# Designing a helical minibinder for a Bacteroidales DUF1735 protein

The site on this DUF1735 domain-containing protein from Bacteroidales mixes tyrosine-rich strands with polar, often acidic loops. A binder must cover greasy rings while offering partners to the polar groups it takes away from water. Every structure and outcome here is a computed prediction, not a laboratory measurement.

Target sequence: MKIKIFTILAAVTILTSCLEGDNYIRYRDYIPMEASLLPDTMLLNETYNISIIATAPNGCWHSLDVFVNTEADTAYYFSASATFENHGEVCTQQTVTLDTIIPFTPKVNKTHLLYFYNPSDLNPIRIDTVYIKAE

Starting binder, which serves as the first lead: WTQEQQQQQQDEQDRQLERMLRQLQQQGPPPSRMLIQFIRQMLQQRRQRKRAVRRQQRQRRRRQRLRRRRLLLLIIIIIIIIFIIW

Predicted complex (target, then binder):
Amino acid sequence: MKIKIFTILAAVTILTSCLEGDNYIRYRDYIPMEASLLPDTMLLNETYNISIIATAPNGCWHSLDVFVNTEADTAYYFSASATFENHGEVCTQQTVTLDTIIPFTPKVNKTHLLYFYNPSDLNPIRIDTVYIKAE
Amino acid sequence: WTQEQQQQQQDEQDRQLERMLRQLQQQGPPPSRMLIQFIRQMLQQRRQRKRAVRRQQRQRRRRQRLRRRRLLLLIIIIIIIIFIIW
């Protein structure tokens, strides 16, 4: 009787100890992005370097990317995103940055509009108007 | 900054993006399809983030319920053992 009770108690204790869960979370989201100031006027077919610094807020972020989409070769849309991932642990508070240069070459002699998304700003879409000069 | 403060900031940004989208649609000639898609993509990404956070919260609550059930089982087993011995 006593041996069977100890065995049952030990088995129940072991079974309850095996009930564990994982606080896994993973998602992609846009991250803050700062872009260098551009001249108001650019020469047609001349390449200008846009310096972009994308910053994720803590060490649980990884896979930082900067994206550029274009419309009719006159509208350019810049954004940065990253993956947040952890298993419920506390994130280190060290920021993670991507510092990159994006070459921009106007191909059309028309006014260009460049849109930069920065989710940390109250007005999150910066619009740069660039006039093109043929020579 | 707490998780609640971070979520409040994101909700305000979502409202800001929604206002911007409404203003663009009301300005007469429609703005470019790509700009509208750009703003909608930002809002869609926020919805995906909110869903992921809600899933994590549900998992956390389920684990708390399982821990409480485990404690109740241990208490019941202790009571049964006391009745058997006594």

Changes are always to the binder, and each variant is compared with the current lead.

## The first helix and the target's loops

The first variant is W1Q+M20Y. Terminal W1 grazes target Q93, and M20, in the first helix, rests on target I125. With these changes, the binder is predicted to bind far better, and this becomes the current lead.

Q1 makes no steady contact, while Y20 covers target P124 as well as I125, plausibly because a broad ring suits that nonpolar patch. Binder Q6 also gains hydrogen bonds to target Y27, N58 and W61, although binder Q13, Q16 and L35 lose theirs. Neither change can take sole credit.

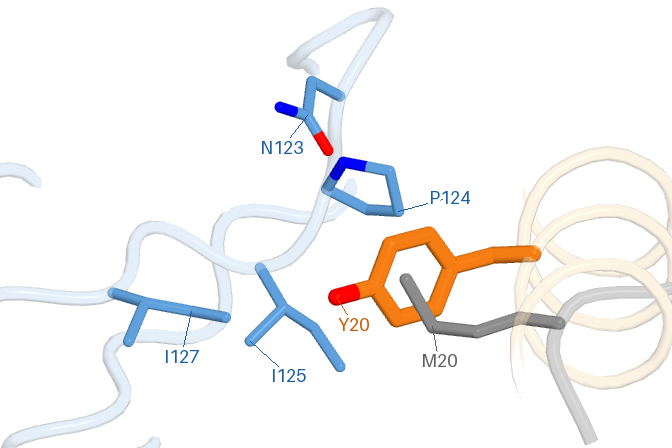
M20Y beside target P124 and I125, with the old side chain gray, the new one orange and target residues blue. These views use one predicted model apiece and draw its polar contacts as dashes; the text goes by what most predictions agree on, which may be fewer bonds.

In Q10H+Q56Y, the original Q10 hydrogen-bonds to target Y27 and D29. Q56, in the long second helix, bonds to the backbone of target N23 and touches I25. The predicted effect is reduced affinity. Y56 lies against target N23, Y24 and I25, but H10 scarcely reaches its partners and binder Q6 loses its hydrogen bonds. Added packing apparently fails to repay the polar losses.

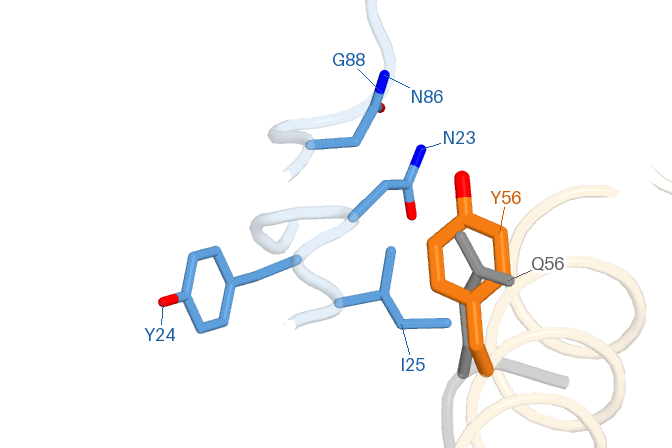
Q56Y with target N23, Y24 and I25.

## The second helix along the strands

L35T+R63K alters a leucine packed against target Y77 and Y115, and an arginine lying on target G21 and D22. The model says the interface weakens greatly. K63 still engages that loop, whereas T35 trades its packing for a hydrogen bond to target Y77. A small polar residue probably covers the rings poorly.

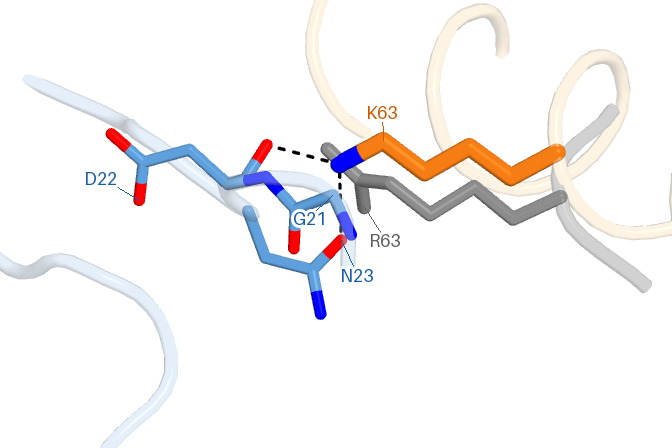
R63K with target G21, D22 and N23.

Next comes I39V+R49Q. I39 contacts target I125, while R49 rests on target Y27 and forms a salt bridge with D29. Predicted binding is worse. V39 hardly reaches I125, Q49 bonds to the backbone of target R28 instead, and the pose shifts. Lost reach and lost charge could both contribute.

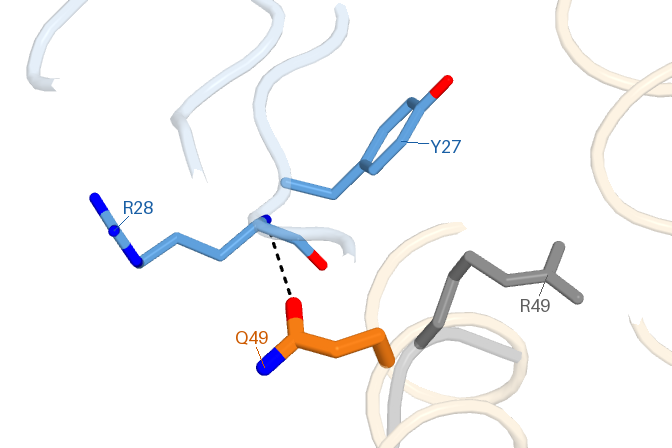
R49Q with target Y27 and R28, the old binder laid onto the new pose.

M42I+Q56M replaces a methionine set against target Y30 and Y117, along with the glutamine bonded to target N23. The pair is predicted to lower affinity. I42 keeps the same neighbors, and M56 retains only target I25. The binder shifts and its Q6 loses its hydrogen bonds, perhaps because branched isoleucine fits differently from flexible methionine.

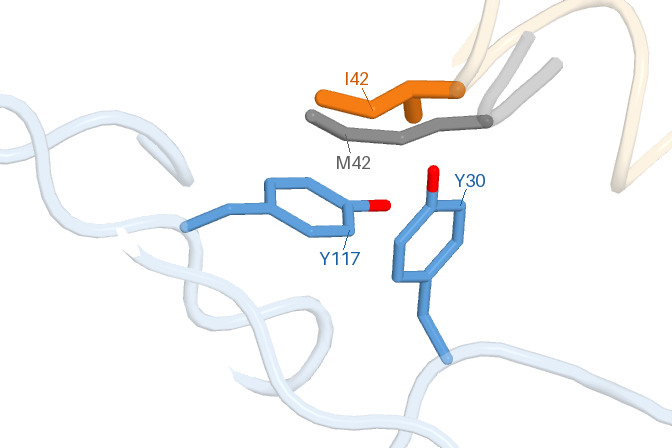
M42I with target Y30 and Y117.

## Around target Y27 and D29

Q6V+Q10H changes both the glutamine bonded to target Y27, N58 and W61 and the one bonded to Y27 and D29. Q6 also packs against target W61 and F84. The modelled interface is much weaker. V6 has no steady contact and H10 only brushes the surface. Valine has neither glutamine's reach nor its amide, which likely explains part of the loss.

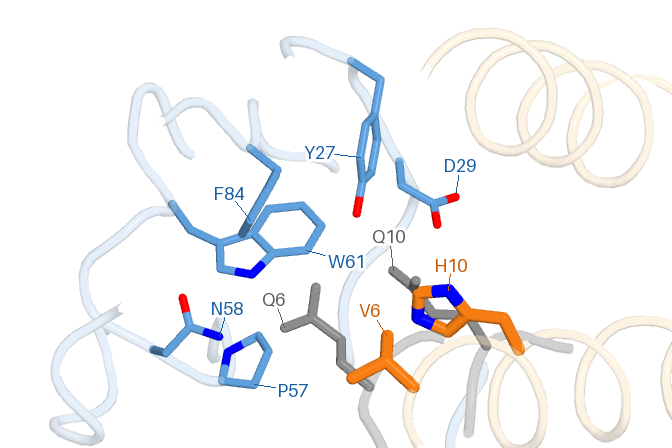
Q6V+Q10H with target Y27, D29, N58, W61 and F84.

In Q41K+R49I, the outgoing Q41 skims target Y30, and R49 holds the salt bridge to D29. This binder is expected to bind worse. K41 finds no steady partner. I49 touches target Y27 and D29 but cannot pair with the carboxylate, a plausible reason why the pose moves.

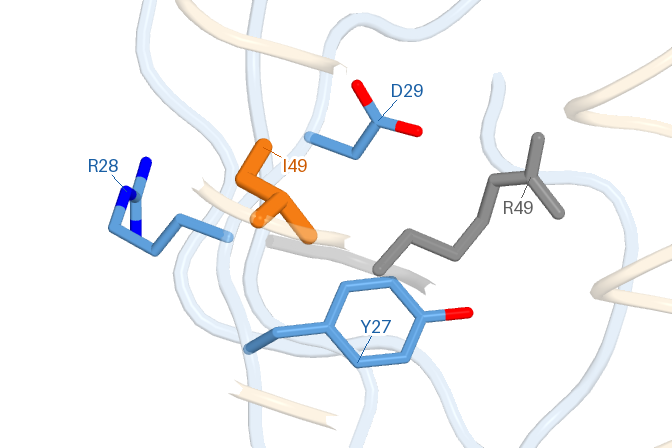
R49I with target Y27, R28 and D29.

R49Y+R63K replaces the arginines contacting target Y27 and D29, and G21 and D22, respectively. The prediction is affinity-reducing. Y49 packs against target R28 and D29, K63 loses the loop, and the pose shifts again. Amide, aliphatic and aromatic replacements at 49 all accompany a shift, suggesting that the charge helps position the helix.

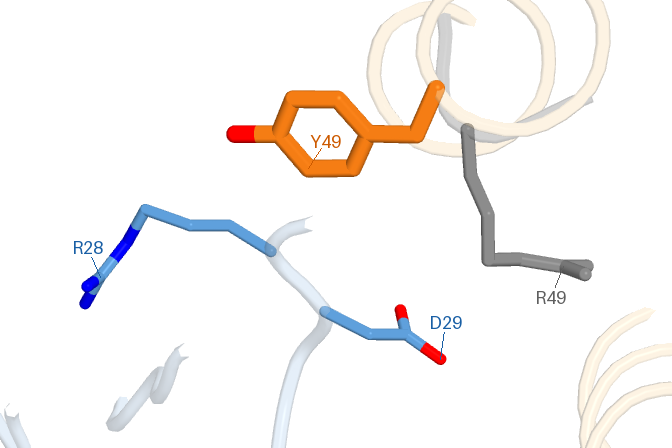
R49Y with target R28 and D29, the old binder laid onto the new pose.

## The tyrosine patch and the binder's tail

F38W+R70Q changes a ring lying on target Y77, S79 and Y117, and an arginine bonded to the backbone of target T16. The model says the interface strengthens, so this becomes the current lead.

W38 spans target Y77, Y115, Y117 and I125, Q70 rests on target L19, and binder Q16 gains a bond to the backbone of target D121. The larger indole probably fills the aromatic patch more completely, though its effect is not isolated.

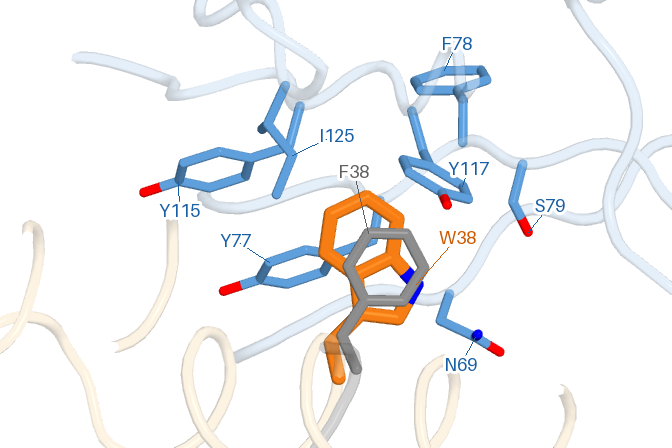
F38W with target Y77, Y115, Y117 and I125.

I81Y+I85L alters tail residues that have no steady target contact in the current lead. Predicted binding is about the same, and the changes are not kept. Neither replacement settles on the target, so their chemistry probably matters little here.

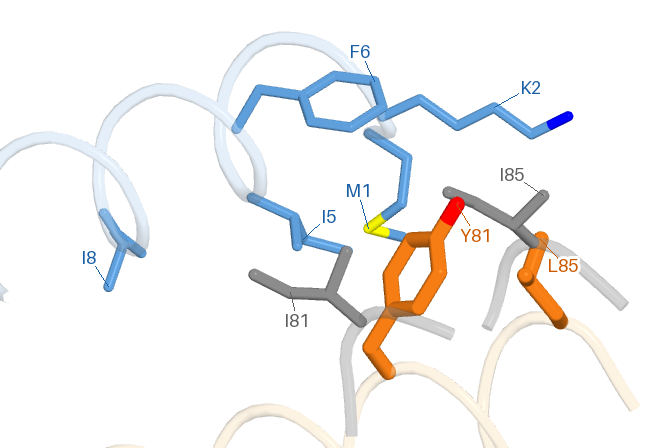
I81Y+I85L with target M1, K2, I5, F6 and I8.

## Across both helices

Q10N+L35V shortens the glutamine bonded to target Y27 and D29 and the leucine on target Y77 and Y115. The pair is predicted to reduce affinity. V35 keeps both tyrosines, but N10 barely reaches target Y27, and binder Q6 loses its bonds to Y27 and W61. Asparagine retains the amide, so length seems to matter too.

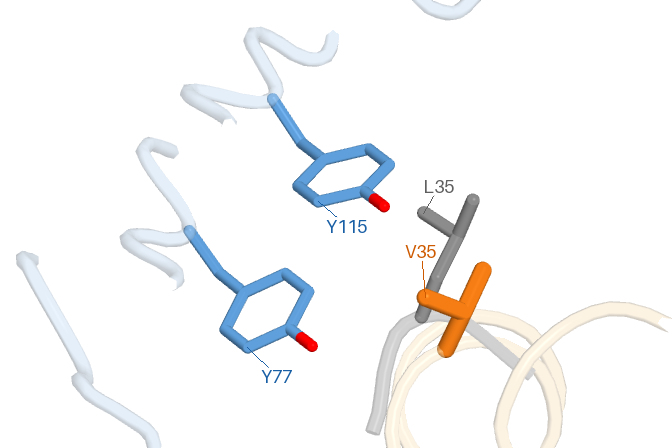
L35V with target Y77 and Y115.

Q10H+I81Y pairs a change at that same hydrogen-bonding glutamine with one at the unengaged tail isoleucine. The modelled interface weakens. Y81 now touches target K4 and I8, but H10 only grazes target D29, and binder Q6 loses its bonds to Y27 and N58. Since I81Y was tolerated earlier, Q10H is the likelier cause.

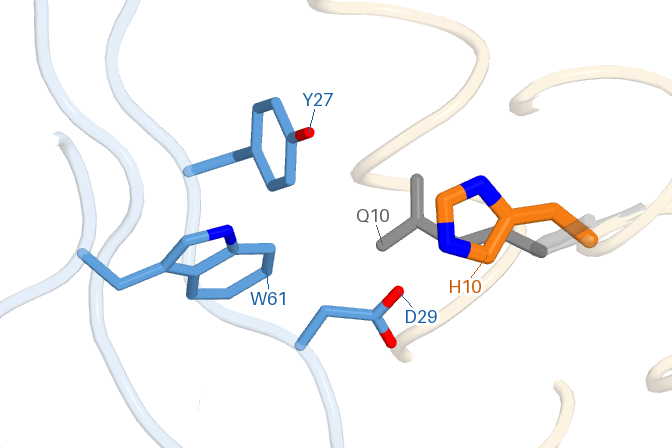
Q10H with target Y27, D29 and W61.

In Q56F+Q59R, the original Q56 contacts target N23 and I25, and Q59 brushes target Y24. The binder is expected to bind about as well, and the current lead stays. F56 lies along target N23, Y24 and I25, while R59 bonds to the Y24 backbone. These gains may simply offset the lost glutamine bond.

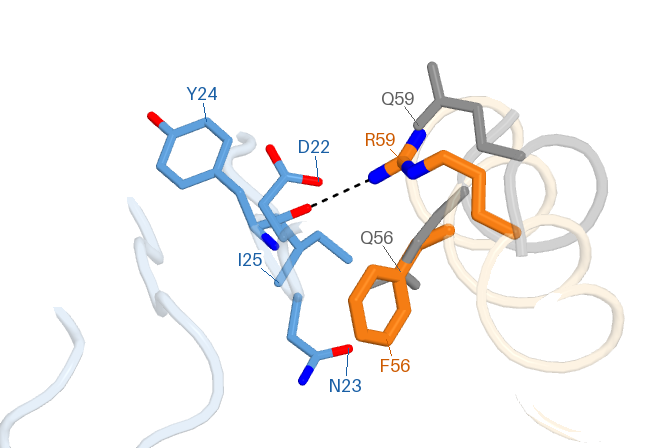
Q56F+Q59R with target N23, Y24 and I25.

Y20V+R46F replaces the ring on target P124 and I125, and an arginine that packs on target D29 and Y30 while salt-bridging D29. The forecast is lower affinity. V20 keeps only P124, and F46 has no steady partner. Reduced coverage and the missing charge are both plausible causes.

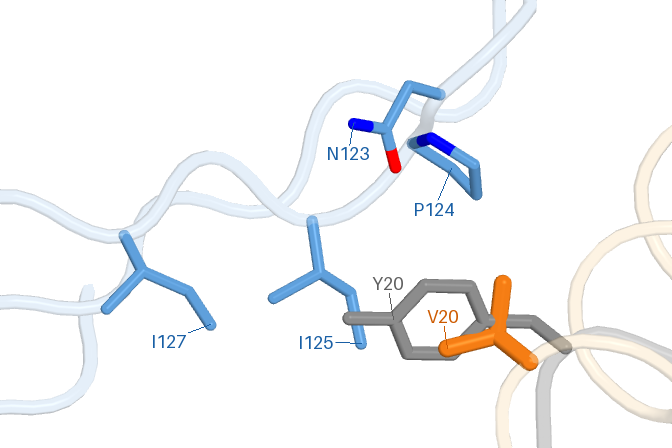
Y20V with target P124 and I125.

Q59R+W86P changes the glutamine skimming target Y24 and a terminal tryptophan with no steady contact. The model leaves the interface about as strong, and neither change is kept. R59 again bonds to the backbone of target Y24, while P86 stays unengaged. That extra bond seems to add little, perhaps because water competes for it.

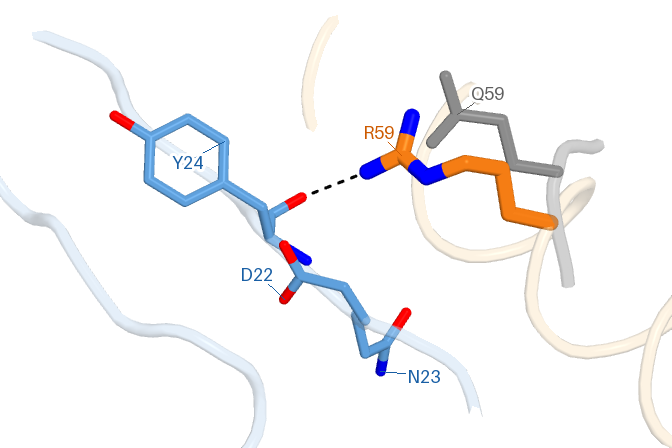
Q59R with target D22, N23 and Y24.

L17Y+R46Y replaces a leucine against target Y117 and the arginine at target D29 and Y30. Predicted binding is far worse. No reliable pose emerges, so contacts cannot explain the result. Crowding at 17 and lost charge at 46 are only guesses.

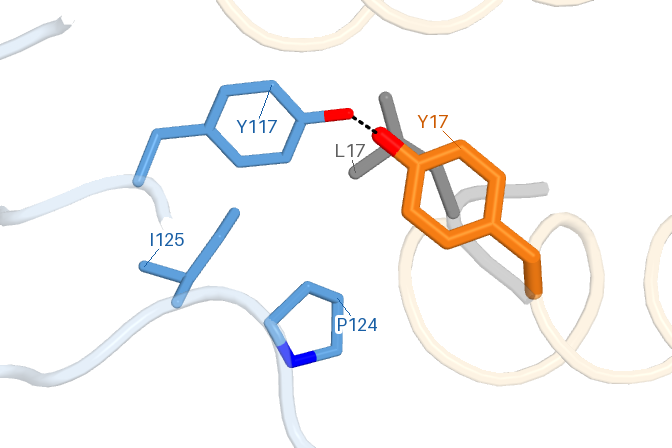
L17Y with target Y117, P124 and I125.

## What this target asks of a binder

The best design carries W1Q+M20Y+F38W+R70Q. It is predicted to bind far better than the start, with a confidently modelled interface.

Final sequence: QTQEQQQQQQDEQDRQLERYLRQLQQQGPPPSRMLIQWIRQMLQQRRQRKRAVRRQQRQRRRRQRLRRRQLLLLIIIIIIIIFIIW

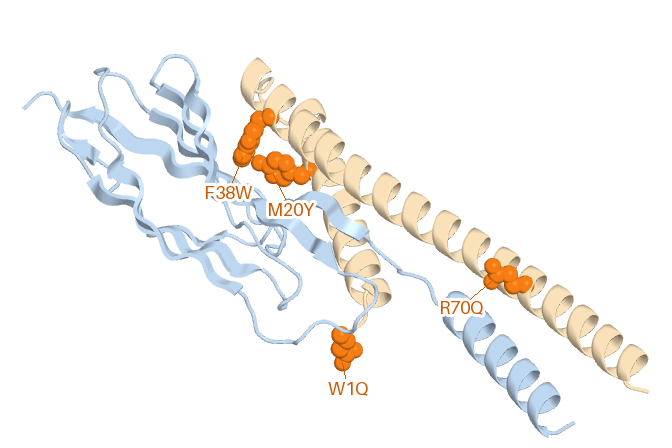
The final complex, with the target pale blue, the binder pale orange and side chains that differ from the start as orange spheres.

The predictions favor broad aromatics at binder positions 20 and 38, covering target P124, I125 and the neighboring tyrosines, supported by binder L17, L35, I39 and M42. They favor glutamines at binder 6 and 10 for hydrogen bonding around target Y27, and arginines at 46 and 49 facing target D29. Binder positions 56 and 59 and the far tail appear more tolerant.

Because changes come in pairs, these preferences remain inferences. The predictions argue against shrinking the nonpolar contact residues, swapping those glutamines for shorter or ring-shaped side chains, and removing the positive charges beside target D29.